Mutating a minibinder against a Duganella serine/threonine protein kinase

The target was a serine/threonine protein kinase from Duganella, possibly a single domain of it.

Target sequence: MSVHTYWIVDIDATAEEAPALADKVRQWLVELEIILPGPPLADQAYLPLYRYGPAAARWAHENALGHDLLCAGLQIVTERTVFHAGEGDVGPFVCPHCGATHDDLPWSPPTEAWYEGEGDNRLTCPACGTASSIAEWRSGWAYGHLGFGFVEGRMLDRLGDELAALTGHRLRIVHEHL

Starting binder sequence: MLEEIKKIAEEVKKEVEEEVKKNNLFPGAVKVDVKKGDLNLRVFIKYLHKKGEDPKVEVVSVYEL

This is the structural model for those sequences.
């Protein structure tokens, strides 16, 4: 038995702009009827979630919305955090400078530095030698100040494409499996 | 959620908070199985920990096994 969350993470949003941008995206999702209006509910899972609306199924893979709608919905995160994949691996890692793929790298110290907000958050590429922030790398995780987690909803990638067009920001997809 | 299930989930959350702080753990997740009386539960927890601060621990869901 497991819990799956499809994360769309905005890697360009700053801590300052994240709350306003989150509200803009939330309103847009309500307009599309992907989520219901109103406050998030926390009555069963402790996690406050915006409940899925009548159009959500059109934006999800066939039969990919959870059976228990009370335990399914959207979580919005607006604080600096690590969007981890849960039980999944953090790798492989794709270098943002040269595009080389690596199966394993010393990701833990730069992840800690990112979360702490201080220290060296860079990961050095063994292929090209360039040190880049771990937040710029492509991996199974993402690092940012703004994320949209569709709990028990395996959304189509075109939702992320539309969100990217709305915000003008780069996004990362994280598949969280608990 | 039943009042007893909520109480169990809070106890598990606090135990995870103590372990994360004690071992200086950072981002992760854990499933905790708890049997109490006739209840057999699986508690799904996510956590983050910034040095020098209390851990941020969330109970994502609780399932009866």
């Amino acid at each position: 038995m497991s819990v799956h969350t499809y994360w769309i993470v905005d890697i360009d949003a700053t801590a300052e702009e994240a709350p306003a941008l989150a509200d803009k995206v939330r309103q847009w999702l309500v307009e599309l009827e992907i989520i219901l209006p109103g406050p998030p509910l926390a009555d069963q899972a402790y996690l406050p979630l915006y409940r899925y609306g009548p159009a959500a199924a059109r934006w999800a893979h066939e039969n990919a919305l959870g059976h228990d709608l009370l335990c399914a919905g959207l979580q919005i995160v607006t604080e600096r955090t690590v969007f981890h994949a849960g039980e999944g691996d953090v790798g492989p890692f794709v270098c943002p400078h040269c595009g080389a793929t690596h199966d394993d790298l010393p990701w833990s110290p730069p992840t800690e530095a990112w979360y702490e907000g201080e220290g060296d958050n860079r990961l050095t590429c063994p292929a090209c030698g360039t040190a880049s922030s771990i937040a710029e790398w492509r991996s199974g995780w993402a690092y940012g100040h703004l994320g949209f987690g569709f709990v028990e909803g395996r959304m189509l990638d075109r939702l992320g494409d539309e969100l990217a067009a709305l915000t003008g920001h780069r996004l990362r997809i994280v598949h969280e499996h608990l | 959620m039943l009042e007893e299930i909520k109480k169990i989930a809070e106890e598990v959350k606090k135990e995870v908070e103590e372990e994360v702080k004690k071992n200086n753990l950072f981002p992760g997740a854990v499933k905790v199985d708890v049997k109490k009386g006739d209840l057999n539960l699986r508690v799904f927890i996510k956590y983050l920990h910034k040095k020098g601060e209390d851990p941020k621990v969330e109970v994502v869901s609780v399932y009866e096994l």

All structures and binding outcomes described here were predicted by computation, and none was measured.

The first step, P27L+A29L, was predicted to enhance affinity greatly. Both positions lay in the binder's first strand. Pro27 had rested on the target's Trp141, and Leu27 reached His84 as well. Ala29 had only grazed the target's Gly86 and Leu178, whereas Leu29 lay against both, along with His84 and Ala85. Nearby, binder Tyr47 gained a backbone hydrogen bond to target His84 and binder Leu48 met target Thr81 and Val82, although binder Val60 left target Leu178. The leucines probably buried more nonpolar surface, but their separate shares were unknown. Both were carried into the baseline, the best design so far.

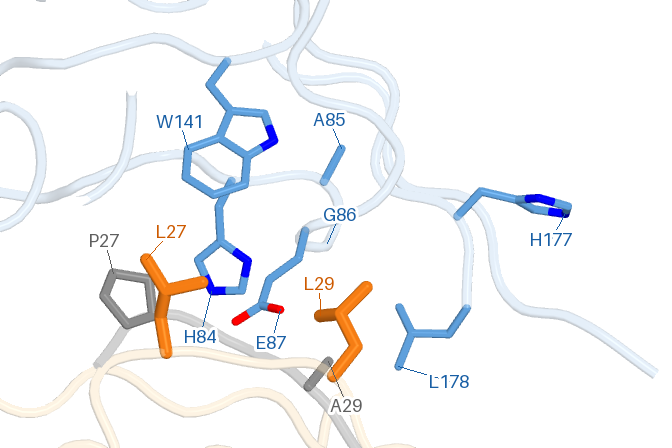
P27L+A29L near target His84, Gly86, Trp141 and Leu178, with old side chains in gray, new ones in orange and target residues in blue. Each close-up shows one of several predicted models, with close polar atoms joined by dashes; the text counts only contacts that most of the models share.

With Y63K, the complex was predicted to be tighter than the baseline. Tyr63, in the binder's third strand, had leaned on the target's Met1, Val3 and Leu70 and hydrogen-bonded to the backbone of Ser2. Lys63 kept the Met1 and Ser2 interactions and exchanged the others for a salt bridge with target Glu152, the likely source of the gain. Binder Lys6 also picked up target Asp43 and Tyr46, and binder Leu27 reached target Val82, while binder Leu29 and Tyr47 lost their links to target His84. Y63K joined the baseline.

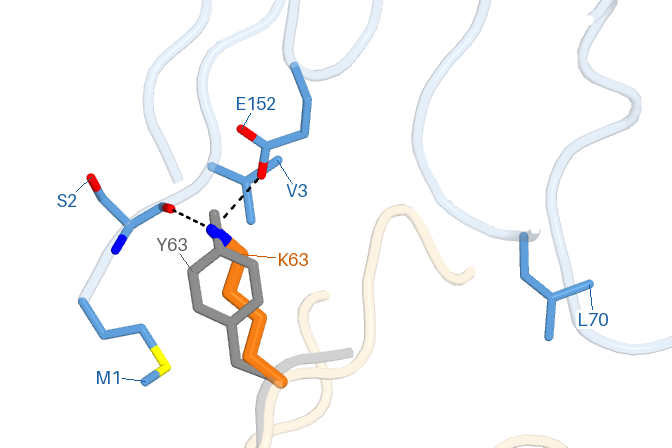
Y63K beside target Met1, Ser2, Val3, Leu70 and Glu152.

Under V12A+S61A, predicted binding was essentially unaffected. Position 12, in the binder's helix, had no lasting contact with the target as either valine or alanine. In the third strand, Ala61 sat against the target's Val3 and Cys71, as Ser61 had. Binder Lys51 gained packing on target Glu116, and binder Lys6 left target Tyr46. With so little changed, the baseline stood.

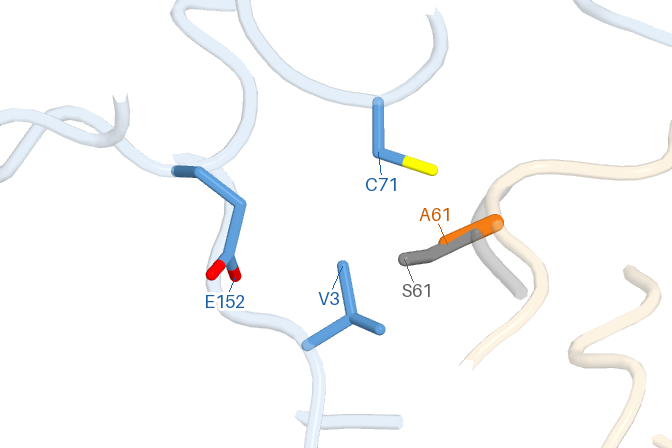
The S61A mutation of V12A+S61A, near target Val3, Cys71 and Glu152.

V59M was computed to be a strongly affinity-reducing mutation. Val59, in the binder's third strand, had nestled against the target's Ala45 and Tyr46, and with methionine the binder could not be placed reliably. A compact, branched residue suits a strand, and the longer, more flexible side chain may not have fitted against this target loop. Val59 was retained.

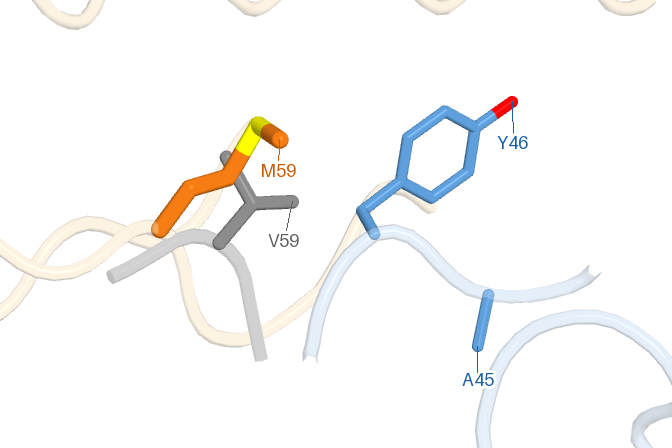
V59M next to target Ala45 and Tyr46.

The complex bearing K63V was expected to be much looser than the baseline. Valine still touched the target's Met1 but could make neither the hydrogen bond to the Ser2 backbone nor the salt bridge to Glu152. Binder Glu58 also lost its hydrogen bond to target Gln75, and binder Ser61 left target Val3. Lysine and tyrosine had both offered a polar tip on a long side chain, which this site seemed to reward. The mutation was dropped.

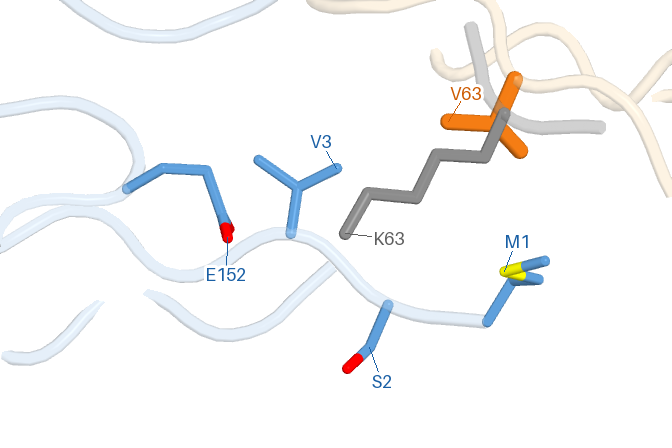
K63V with target Met1, Ser2, Val3 and Glu152.

With S61A alone, predicted binding suffered heavily. Binder Ser61 had rested on the target's Val3 and Cys71, but this time alanine merely brushed Val3. Binder Leu29, Leu48 and Lys50 lost packing on target Glu87, Thr81 and Glu116, respectively, while binder Lys46 gained target His84. The contacts did not explain why the same mutation had been tolerated alongside V12A, so the case for serine was uncertain. It stayed in the baseline.

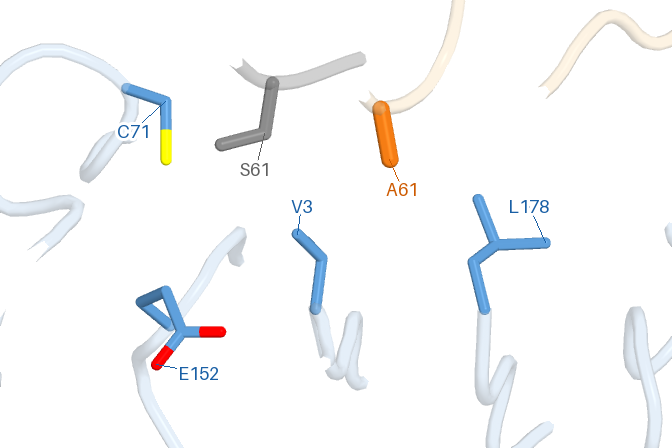
S61A amid target Val3, Cys71, Glu152 and Leu178.

The K51I+K63Q variant was predicted to reduce affinity sharply. Lys51, in a binder loop, had made a backbone hydrogen bond to the target's Glu116, and binder Lys63 had paired with target Glu152. The variant yielded no dependable model of the complex. Removing positive charge near these acidic residues was a plausible cause, though neither mutation could be singled out. Both lysines were kept.

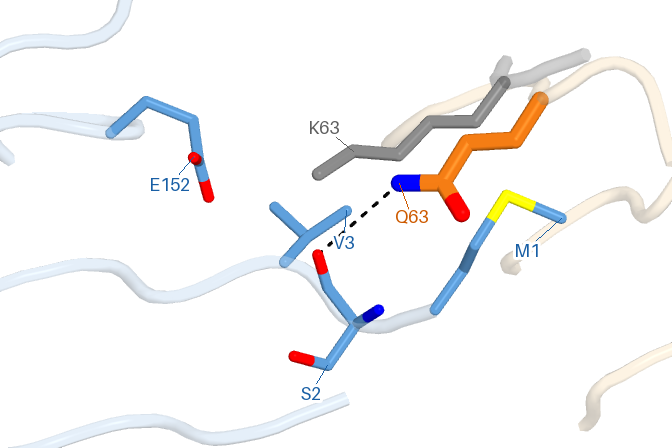
The K63Q mutation of K51I+K63Q, beside target Met1, Ser2, Val3 and Glu152.

K56N gave a complex modelled as far looser than the baseline. Lys56, in the binder's third strand, had formed a salt bridge with the target's Glu79. The shorter, neutral asparagine found no steady partner, and binder Leu27 also slipped off target Val82. The ion pair appeared to help anchor the strand, and Lys56 remained.

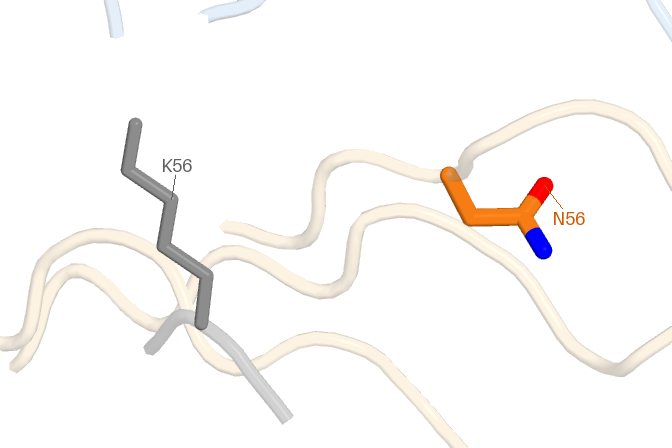
K56N, with the old binder laid onto the new pose and no target residue close enough to be drawn.

On introducing I45F+K46L into the binder's second strand, computed binding fell steeply. Ile45 had made no persistent target contact, whereas Lys46 had lain against the target's Glu176 and formed a salt bridge with it. The variant's position on the target was unresolved. Leucine could not supply the charge, and phenylalanine may have crowded the binder's own fold, but the two effects were inseparable. Neither mutation was adopted.

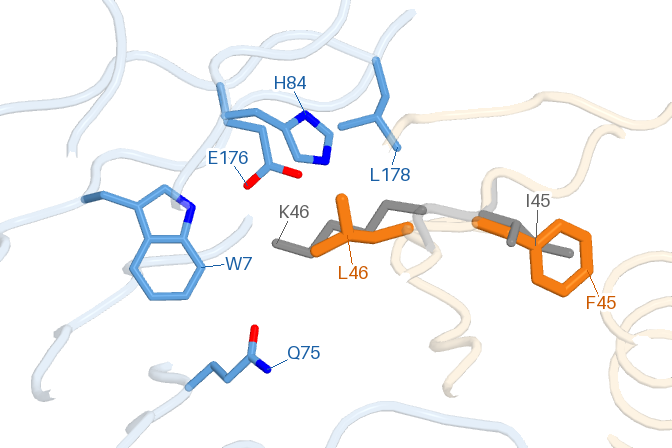
I45F+K46L laid onto the earlier design's pose, near target Trp7, Gln75, His84, Glu176 and Leu178.

A9Y was an affinity-reducing mutation in the prediction. Ala9, in the binder's helix, had touched the target's Tyr46, and tyrosine did too. However, binder Lys6 lost its packing on target Asp43 and Tyr46, and binder Ser61 left target Cys71. The bulky ring probably pushed the helix away from the target loop, disturbing its neighbors without finding a new partner. Alanine was kept.

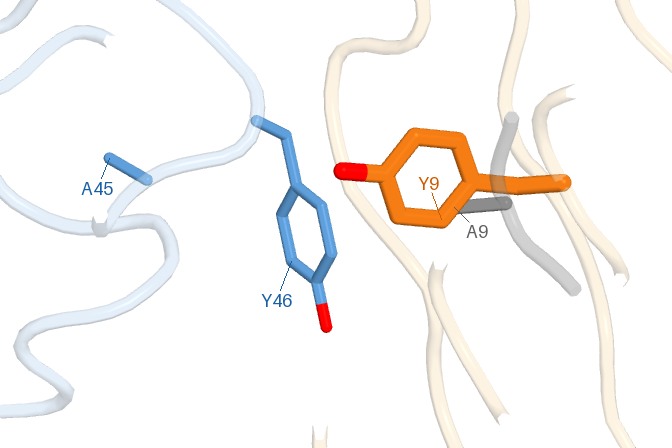
A9Y beside target Ala45 and Tyr46.

The complex carrying F44W was predicted to be much looser than the baseline. Phe44, in the binder's second strand, had fitted among the target's Met1, Ser2, Val3 and Leu178, where the two ends of the target chain met. Tryptophan gave no convincing bound arrangement. Although it is also aromatic, its fused rings may have been too large for the space. The mutation was rejected.

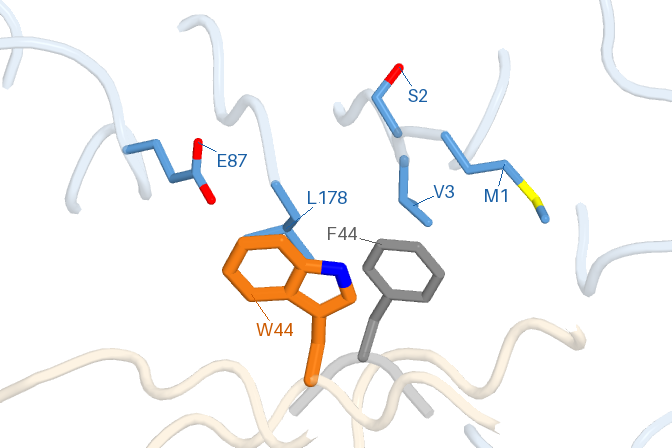
F44W among target Met1, Ser2, Val3, Glu87 and Leu178.

With L27E, predicted binding deteriorated severely. Leu27, in the binder's first strand, had covered the target's Val82, His84 and Trp141, and the glutamate variant could not be positioned with confidence. Burying a carboxylate on this largely nonpolar patch would probably cost hydration with little in return. Leu27 stayed.

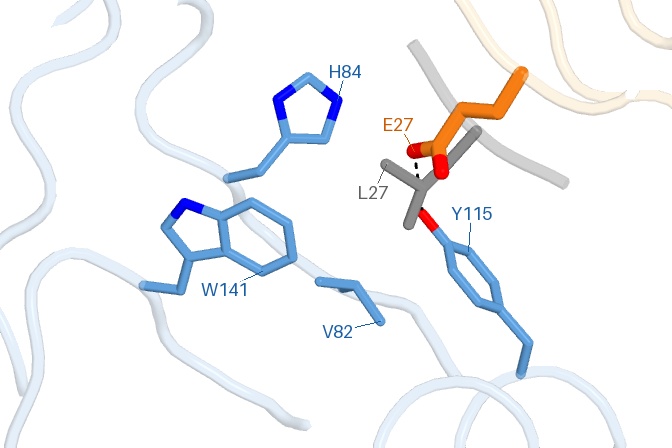
L27E near target Val82, His84, Tyr115 and Trp141.

The L27A+K63Y variant was computed to lower affinity greatly. No trustworthy complex emerged. Alanine offered less to cover the target's Val82, His84 and Trp141 than leucine, and tyrosine could not form a salt bridge with target Glu152. Since the binder had been placed on the target with Tyr63 earlier, the truncation at position 27 probably contributed, although it was not tested alone. The baseline was unchanged.

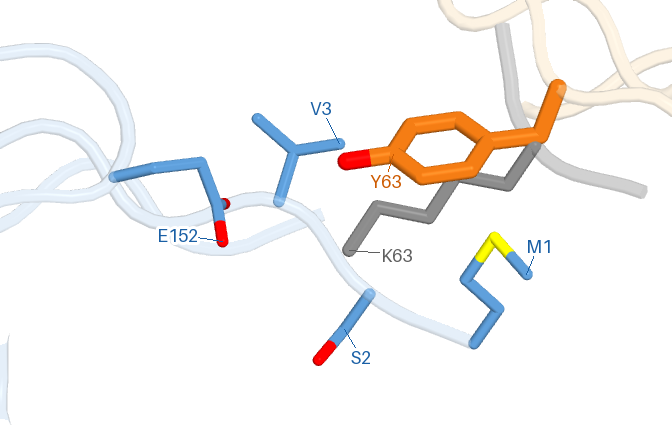
The K63Y mutation of L27A+K63Y, with target Met1, Ser2, Val3 and Glu152.

L48S+V62I produced a complex expected to be looser than the baseline. Leu48, in the binder's second strand, had spanned the target's Thr81 and Tyr115. Serine stayed against Tyr115 and hydrogen-bonded to it, but lost Thr81. In the third strand, Ile62 touched target Tyr46 as Val62 had, while binder Lys6 and Ala9 both lost that ring. Reduced nonpolar coverage at position 48, crowding at position 62, or both may have outweighed the new hydrogen bond. Neither mutation was carried forward.

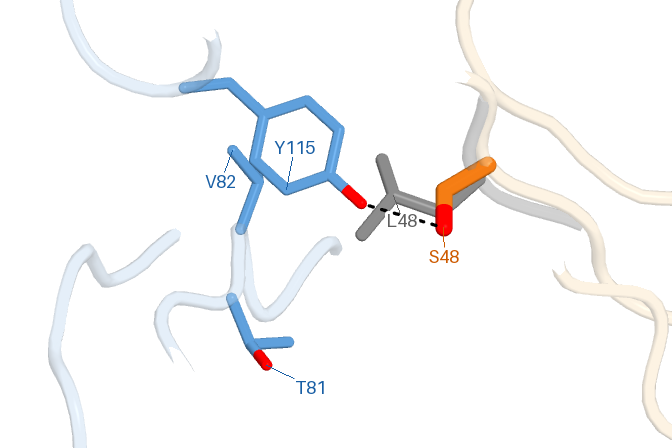
The L48S mutation of L48S+V62I, beside target Thr81, Val82 and Tyr115.

In the case of F44H, modelled binding suffered greatly. Histidine kept the target's Ser2, Val3 and Leu178 but lost Met1. Binder Lys6 and Ala9 also left target Tyr46, and binder Lys46 no longer packed against target Glu176. Together with the tryptophan result, this suggested a site matched to phenylalanine, suiting neither a larger ring nor a smaller, more polar one. Phe44 was retained.

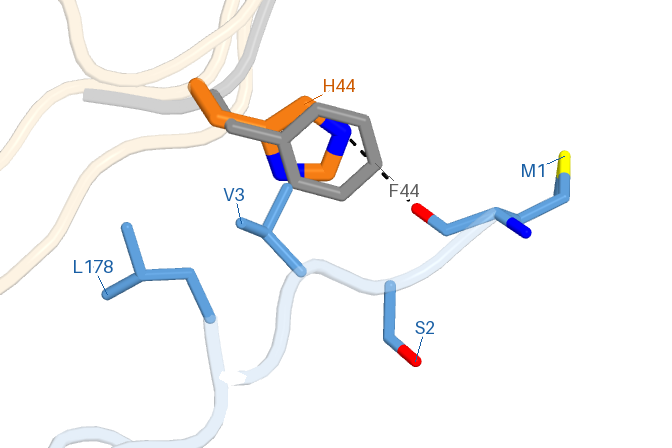
F44H among target Met1, Ser2, Val3 and Leu178.

L2A+K46A was predicted to be strongly affinity-reducing. Leu2, in the binder's helix, had only skimmed the target's Leu70, while binder Lys46 had held the salt bridge to target Glu176. The variant had no well-defined placement. Both variants lacking Lys46 had now behaved this way, which pointed to the ion pair, although each carried a second mutation. The pair was discarded.

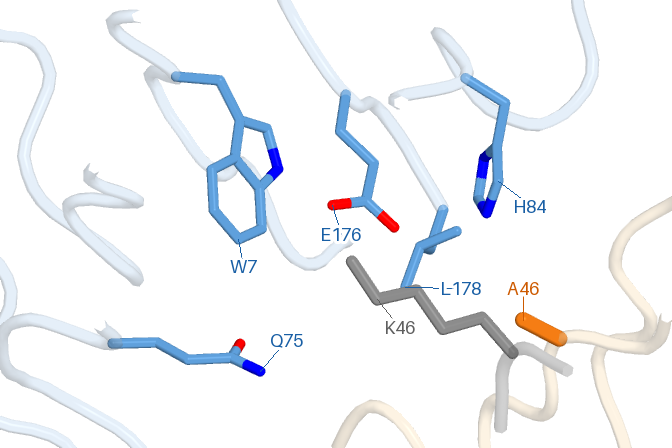
The K46A mutation of L2A+K46A, near target Trp7, Gln75, His84, Glu176 and Leu178.

With K50W+E58F, the complex was expected to be far looser than the baseline. Lys50, in a binder loop, had lain along the target's helical Tyr115 and Glu116. Glu58, in the binder's third strand, had touched target Leu47 and hydrogen-bonded to target Gln75. The variant's binding mode could not be established. Either aromatic residue may have been too bulky, and phenylalanine could not preserve the side-chain hydrogen bond. Neither was kept.

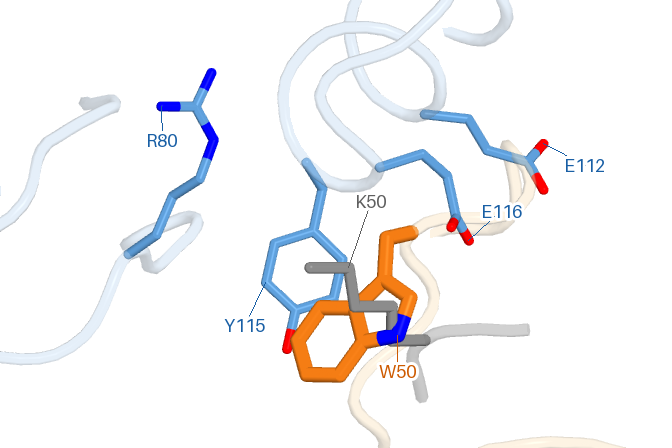
The K50W mutation of K50W+E58F laid onto the earlier design's pose, near target Arg80, Glu112, Tyr115 and Glu116.

Under K31R+V60I, predicted binding dropped markedly. Lys31, in the binder's first strand, had formed a salt bridge with the target's Glu87 and rested on Leu178. Val60, in the binder's third strand, lay against target Leu47 and Leu178 in the baseline. Although both mutations were conservative, no reliable complex was obtained. Added bulk around target Leu178 was a possible cause, but the contacts could not settle it, and the baseline stood.

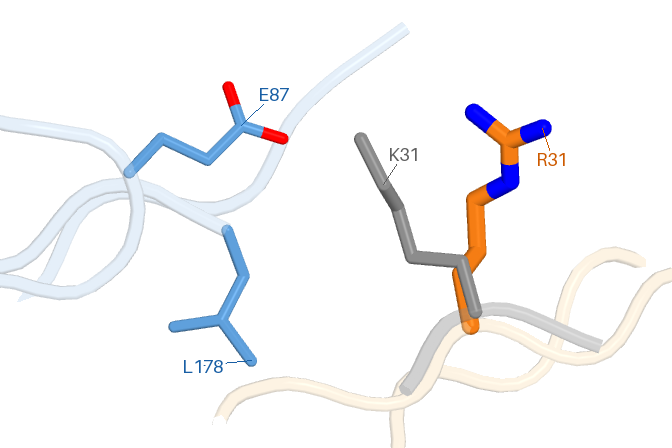
The K31R mutation of K31R+V60I laid onto the earlier design's pose, beside target Glu87 and Leu178.

The best design overall carried P27L+A29L+Y63K. It was predicted to bind far better than the starting binder, and its interface was modelled with confidence.

Final binder sequence: MLEEIKKIAEEVKKEVEEEVKKNNLFLGLVKVDVKKGDLNLRVFIKYLHKKGEDPKVEVVSVKEL

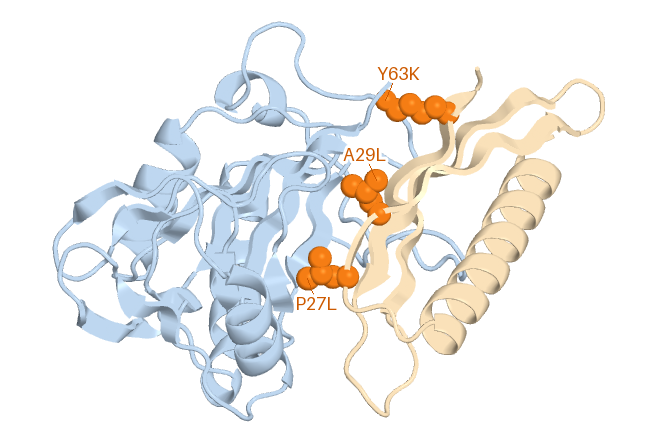
The whole final complex, with the target in pale blue, the binder in pale orange and the side chains that differ from the start as orange spheres.

The predictions favored closely fitted nonpolar side chains on the binder's strands: Leu27 over the target's Val82, His84 and Trp141, Leu29 over its Gly86, Glu87 and Leu178, and Phe44 between its chain ends. Binder Leu48 against target Thr81 and Tyr115 fitted the same pattern, with less direct support. Beside the target's Tyr46, they favored compact binder residues, alanine at position 9 and valine at position 59.

They also favored lysines facing the target's acidic residues. The clearest evidence was for binder Lys63 with target Glu152 and binder Lys56 with target Glu79. Binder Lys46 with target Glu176 and binder Lys31 with target Glu87 were supported only by double mutations, and the preference for binder Ser61 remained ambiguous. The changes to avoid, by these predictions, were removing those charges, placing an acid at binder position 27, exchanging Phe44 for a larger or more polar ring, and adding bulk where a small binder residue already met the target.